Binding a Helical Surface of a DUF5615 Protein

A protein surface that mixes hydrocarbon side chains with hydroxyls, charges and exposed backbone poses a problem of compensation. A partner gains by covering the nonpolar groups, but pays for each polar group that it strips of water and leaves unpaired. The largely helical site examined here, on a DUF5615 domain-containing protein from the DPANN group, presented such a mixture to a 94-residue minibinder.

Target sequence: MSPSEFLLDENIPKSVKQFIESAGFKVKYMPKGVMNSKAASLARETASVFVSRDSDFLNTSRFPPKQFSGMIIFAIHPPKPEKLVRTLSLFLSEVNEFEGRLFVIGEEGFEIIEG

Starting binder: MTYKEVKDVAPFLGKKGEERLELFYYRVTLFEKFYKNYKDKDDEDAKYNKILFFEFLLNKIKNFFTKRYGFNKKEIAEVFKAFLKLVEIIIKRN

Predicted starting complex, target first:
């Protein structure tokens, strides 16, 4: 089974990308300036695990989790790069399967929303 | 570090076929690649990432062997001892 590929929204810090690479995954940034609907389409078309900080993606009527190969949304305020890396590292240590799920990573852990 | 070197340290992982040992070996190679890339970096981000990445690997090994293969606490301790021994070898070589 191939490793998942990650697709990062443009405002995700470089340190997060570097951590994902170190963890053994392919990872790319979304093209700059794309609207949320286009970002979603790209994530679906490439079967990528989509990572963002934008709460718009929590709208499951607009972005049904079952249409994606995985969505990871940070709900961390302020979104300090160090905190994003820490919470993501704990998440990736626990989770192996992303398909069809929306994960919301907060300060204290993560929540799984099935589509 | 080679597959044979990892097998010599943790032969018990190969008793039921090579799958467990191959997955363990992969985690060791992730540490080796990470260590080589970050060993000389001392900025605050690099220091924090070294700690986090080591903790990530330990947690991933624990969760994988516990959940996938049903390893108990004693068996996990043996896996951790093997991993730490290999980490020490990698550090001494680099």

All structures were computed, and each effect came from comparing predicted interfaces, with nothing measured. Every variant was made from the best binder so far, called the parent sequence.

The first variant combined Leu30→Ala and Tyr38→Arg in the binder's third helix. Leu30 had rested on target Ala23, while Tyr38 only grazed target Gln18 and Ser22. Computed against the parent sequence, the pair was strongly negative for binding. No reliable complex emerged. Shortening the leucine may have uncovered Ala23, although the arginine could also have contributed.

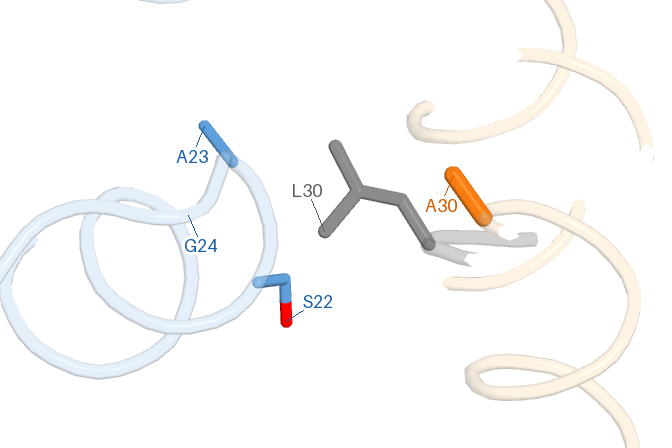
Leu30→Ala beside target Ser22, Ala23 and Gly24, with the old side chain gray, the new one orange and target residues blue. Throughout, dashed lines are the polar contacts of just the one model drawn; some don't hold up in repeat predictions, and the text doesn't count them.

Arg27→Phe, in helix 3, was paired with Asn49→Leu, in helix 4. Arg27 had no lasting contact, and Asn49 merely brushed target Val85. The pair seemed highly favorable to predicted binding and was carried forward. Leu49 lay against target Phe19, while Phe27 stayed off the target. Binder Tyr26, Phe34 and Phe64 also gained contacts with target Met1, Ser22 and Asn96, respectively. Leucine plausibly suited the aromatic ring better than a polar amide, but neither mutation was tested alone.

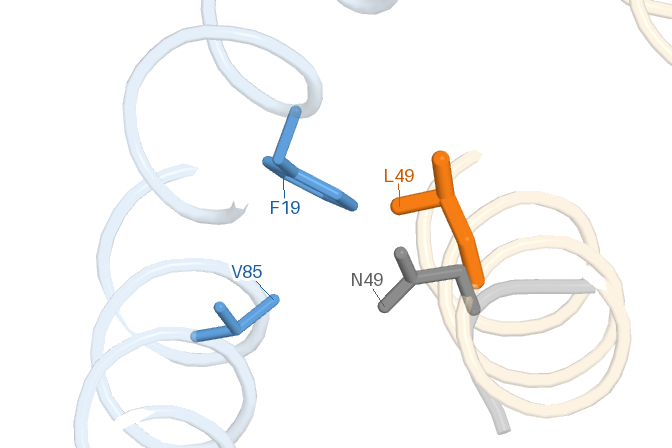
Asn49→Leu with target Phe19 and Val85.

Phe53→Gly and Asn59→Ala both altered helix 4. Phe53 had covered target Phe19 and Ser22, whereas Asn59 scarcely reached target Leu90 and Ser93. With these mutations, predicted affinity fell steeply, and the binder could not be placed with confidence. Glycine removes the whole side chain and tends to loosen helices, making it the likelier cause.

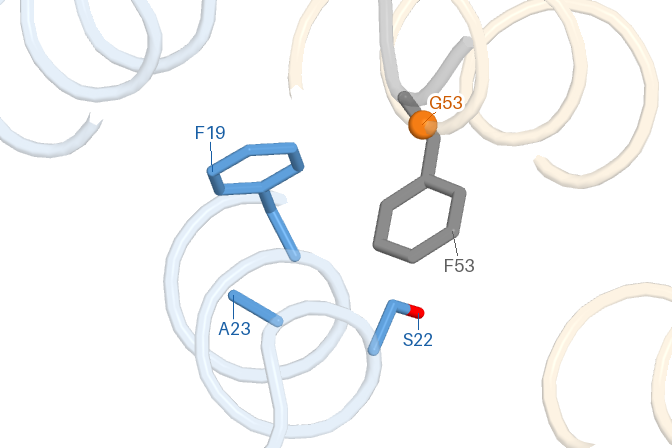
Phe53→Gly with target Phe19, Ser22 and Ala23.

Phe64→Tyr added a hydroxyl to a helix 4 ring that touched target Met1 and Asn96. Modelled binding stayed about level, and the parent sequence was kept. Tyrosine retained Asn96 but left Met1, suggesting that the latter contact was worth little.

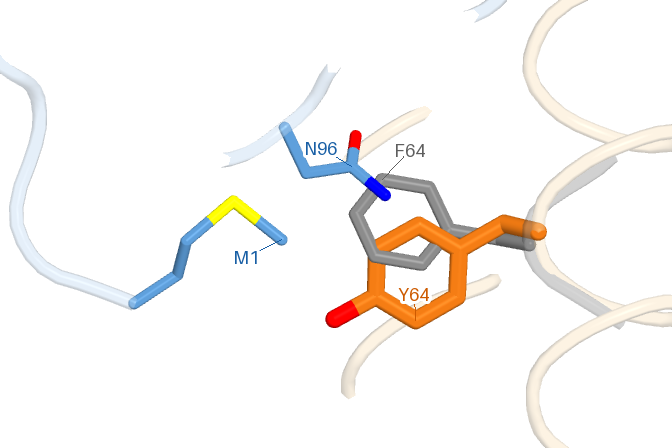
Phe64→Tyr with target Met1 and Asn96.

Leu30→Trp enlarged the residue over target Ala23, while Phe56→Val shrank a helix 4 residue seated among target Phe19, Ala23, Leu92 and Ser93. Relative to the parent sequence, the computed effect on binding was severely negative, and no dependable pose remained. Crowding by tryptophan, a gap left by valine, or both could have been responsible.

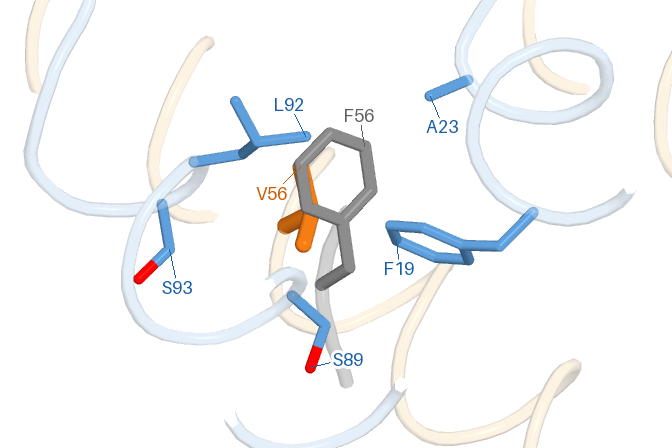
Phe56→Val with target Phe19, Ala23, Ser89, Leu92 and Ser93.

Tyr69→Phe removed a hydroxyl from a helix 4 residue with no persistent target contact. It appeared inconsequential for predicted binding and was not retained. Phenylalanine likewise stayed clear of the target, which presumably explained the indifference.

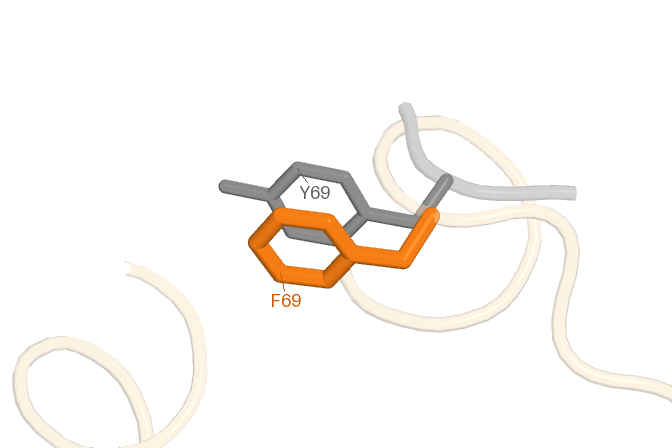
Tyr69→Phe, with no target residue near enough to be drawn.

Phe56→Asn and Phe64→Val replaced the ring amid target Phe19, Ala23, Leu92 and Ser93 and the ring beside target Met1 and Asn96. Expected affinity dropped sharply, leaving no credible bound arrangement. An amide at position 56 would be costly to bury among hydrocarbons, though its share of the loss was not isolated.

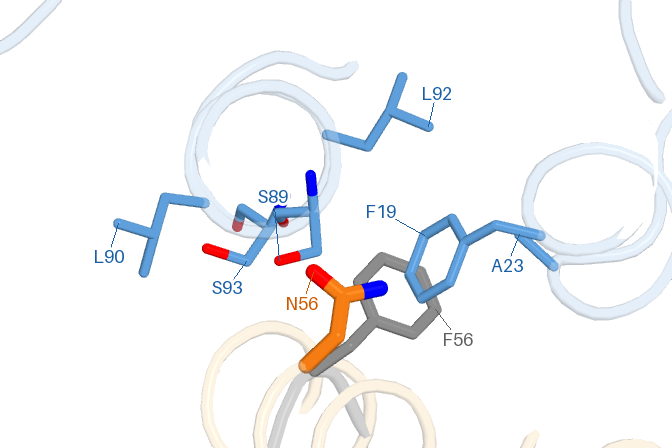
Phe56→Asn, laid onto the parent's pose, with target Phe19, Ala23, Leu92 and Ser93.

Phe34→Tyr, in helix 3, was combined with Leu49→Ala. The original residues had touched target Ser22 and Phe19, respectively. Predicted binding went down. Tyr34 still met Ser22, but Ala49 no longer reached the target. Binder Phe53 also lost Phe19, and binder Tyr48 lost its hydrogen bond to the backbone of target Glu82. Poorer coverage of Phe19 was a reasonable explanation, without excluding an effect of the tyrosine.

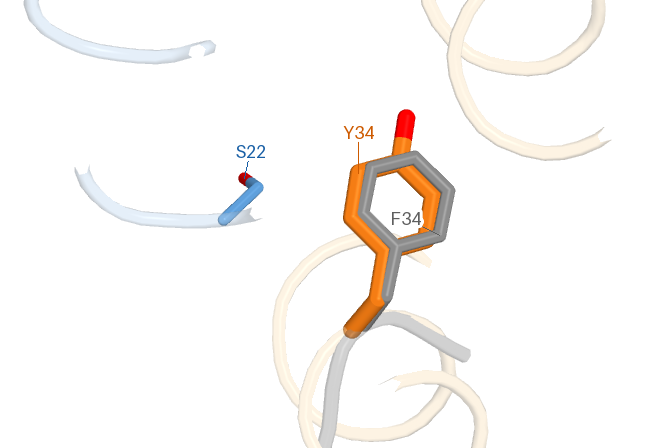
Phe34→Tyr with target Ser22.

Phe34→Asn, made alone, exchanged the ring on target Ser22 for a small amide. Compared with the parent sequence, it was computed to be negative for binding. Asn34 hydrogen-bonded to Ser22, and binder Leu52 gained target Phe19 and Ser89, but binder Tyr26 and Phe53 lost target Met1 and Phe19, respectively. A hydrogen bond formed in competition with water apparently did not repay the lost aromatic packing.

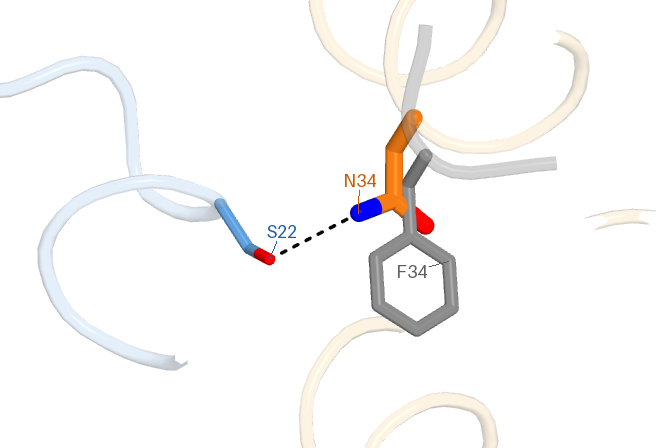
Phe34→Asn with target Ser22.

Phe64→Tyr returned alongside Asn72→Asp. Phe64 had touched target Met1 and Asn96, while Asn72 occupied a loop with no regular target partner. The combination seemed immaterial to predicted binding and was set aside. Tyr64 again kept only Asn96, and the new charge probably lay too far from the interface to matter.

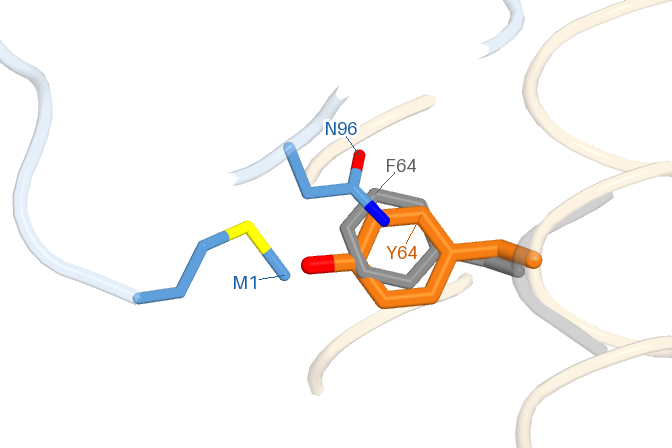
Phe64→Tyr in the double variant, with target Met1 and Asn96.

Tyr48→Gln and Asn63→Arg changed helix 4 residues that bonded to the target's backbone, Tyr48 at Glu82, against which it also leaned, and Asn63 at Ser93. With this pair, modelled affinity fell. Gln48 still touched Glu82 and Arg63 lay against target Glu94, but both hydrogen bonds were gone. Either loss might have mattered, as might the smaller nonpolar surface of glutamine.

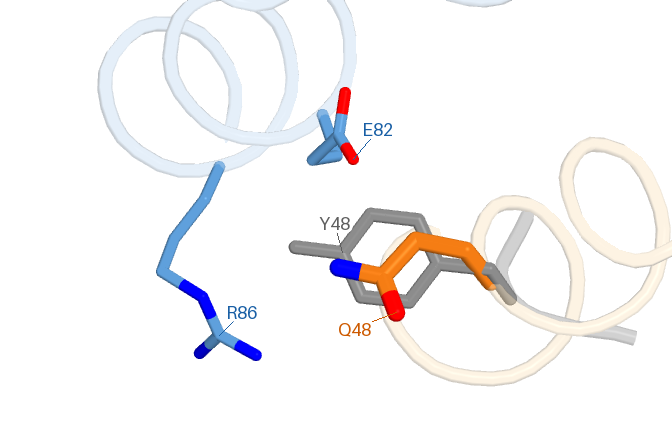
Tyr48→Gln with target Glu82 and Arg86.

Phe56→Leu substituted an aliphatic group for the ring contacting target Phe19, Ala23, Leu92 and Ser93. Predicted binding went down drastically, and the complex had no well-defined geometry. Because this mutation stood alone, it suggested that hydrophobicity was insufficient here. The reach and flat face of phenylalanine were probably needed to span these separate stretches of the target chain.

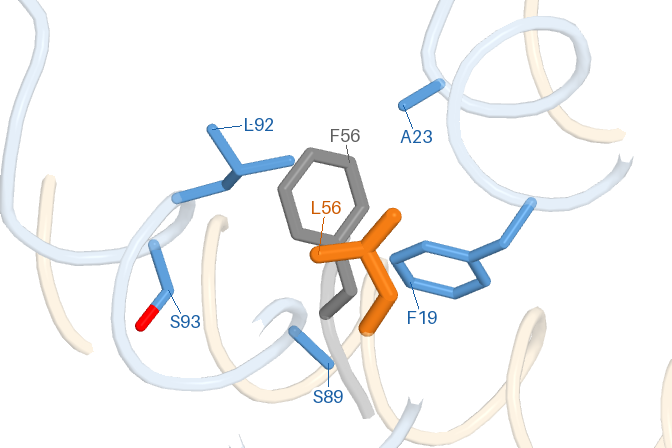
Phe56→Leu with target Phe19, Ala23, Ser89, Leu92 and Ser93.

Phe56→Leu was then joined by Lys60→Arg, a helical turn away. Lys60 had rested on target Ser93 and hydrogen-bonded to target Asn96 and the backbone of Leu92 and Val95. Against the parent sequence, the computed result was strongly negative for binding, again without a trustworthy pose. Loss of the ring could account for this, so arginine offered no evident rescue and its own effect remained unknown.

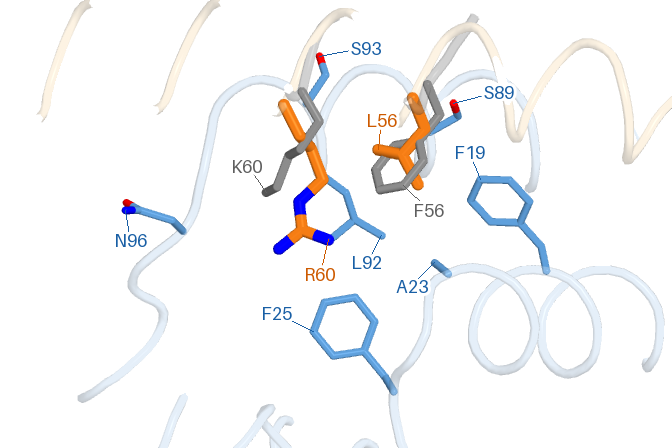
Phe56→Leu and Lys60→Arg with target Phe19, Ala23, Leu92, Ser93 and Asn96.

Tyr48→Ile was paired with Phe80→Leu in helix 5. Tyr48 had lain against target Glu82 and bonded to its backbone, whereas Phe80 had no stable target contact. The pair appeared favorable to predicted binding and entered the parent sequence. Ile48 touched Glu82 without the hydrogen bond, while binder Phe53 gained target Ala23 and binder Phe56 gained target Ser89. The bond thus seemed dispensable, and either mutation may have helped the central rings settle.

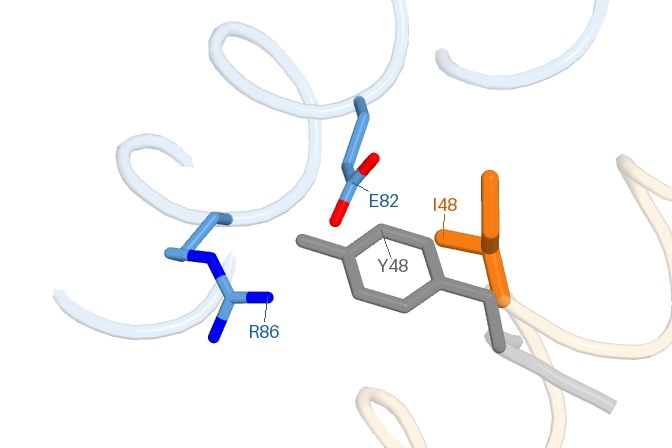
Tyr48→Ile with target Glu82 and Arg86.

Leu49→Thr and Phe56→Gln introduced polar groups along helix 4. Leu49 had contacted target Gln18 and Phe19, and Phe56 had spanned target Phe19, Ala23, Ser89, Leu92 and Ser93. With both replaced, expected affinity fell greatly, and no convincing complex was obtained. The new side chains were presumably poor substitutes for hydrocarbon around Phe19.

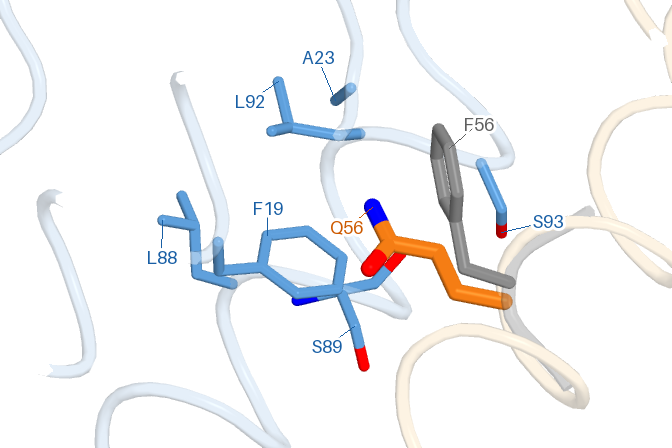
Phe56→Gln, laid onto the parent's pose, with target Phe19, Ala23, Ser89, Leu92 and Ser93.

Phe53→Trp and Phe64→Trp enlarged the ring on target Phe19, Ser22 and Ala23 and the ring on target Met1 and Asn96. Modelled binding went far down. Trp53 kept Phe19 and Ser22 and bonded to the Ser22 backbone, but lost Ala23, while Trp64 kept only Asn96. The bulkier indoles may have fitted poorly, although these modest contact changes did not explain so large a decline.

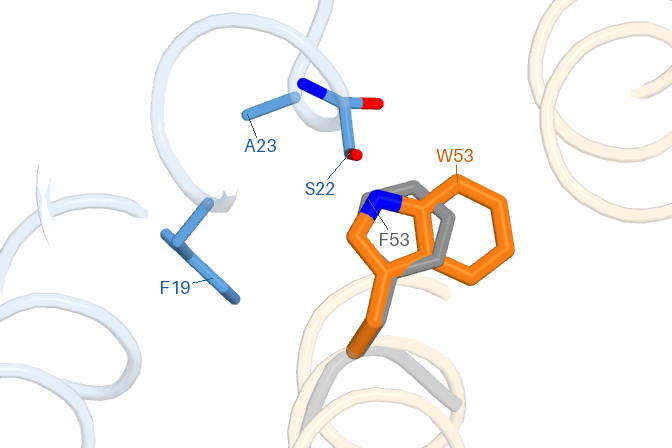
Phe53→Trp with target Phe19, Ser22 and Ala23.

Phe64→Glu put a carboxylate in place of the ring beside target Met1 and Asn96. Computed against the parent sequence, it was positive for binding and was adopted. Glu64 hydrogen-bonded to Asn96, although the Met1 contact disappeared and binder Lys60 lost its bond to the backbone of target Val95. This loop asparagine apparently preferred a hydrogen-bond acceptor to an aromatic face.

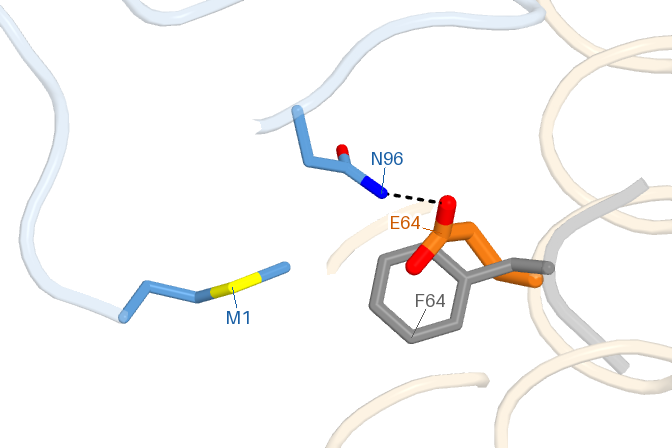
Phe64→Glu with target Met1 and Asn96.

The best design overall carried Arg27→Phe, Tyr48→Ile, Asn49→Leu, Phe64→Glu and Phe80→Leu. Its interface was confidently modelled, and its predicted binding was far better than that of the starting binder.

Final binder: MTYKEVKDVAPFLGKKGEERLELFYYFVTLFEKFYKNYKDKDDEDAKILKILFFEFLLNKIKNEFTKRYGFNKKEIAEVLKAFLKLVEIIIKRN

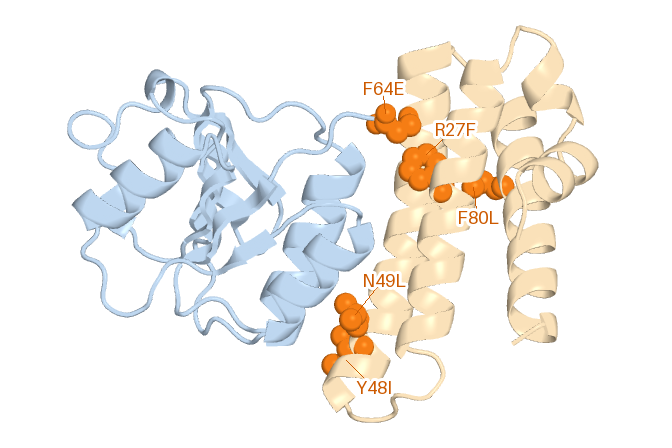
The final complex, with the target pale blue, the binder pale orange and side chains that differ from the start as orange spheres.

The predictions favored a nonpolar helical face over target Phe19 and Ala23. The clearest requirement was phenylalanine at binder position 56, where even leucine did not serve. Around it, the preferred designs had phenylalanine at 53 and leucine at 30 and 49, choices supported only by paired mutations, together with the unvaried Leu52 on target Val85 and Arg86. Phenylalanine at 34 suited target Ser22 better than asparagine did, and isoleucine at 48, accompanied by Leu80, was favored beside target Glu82.

Polar side chains were favored farther along helix 4, where binder Lys60, Asn63 and Lys67 bonded to the target backbone at Leu92, Ser93 and Glu94, respectively, and binder Lys60 and Glu64 engaged target Asn96. The predictions argued against shrinking the central hydrophobic residues or making them polar, and both variants that introduced tryptophan there fared badly. They favored keeping that packing intact and placing hydrogen-bonding groups at its edge.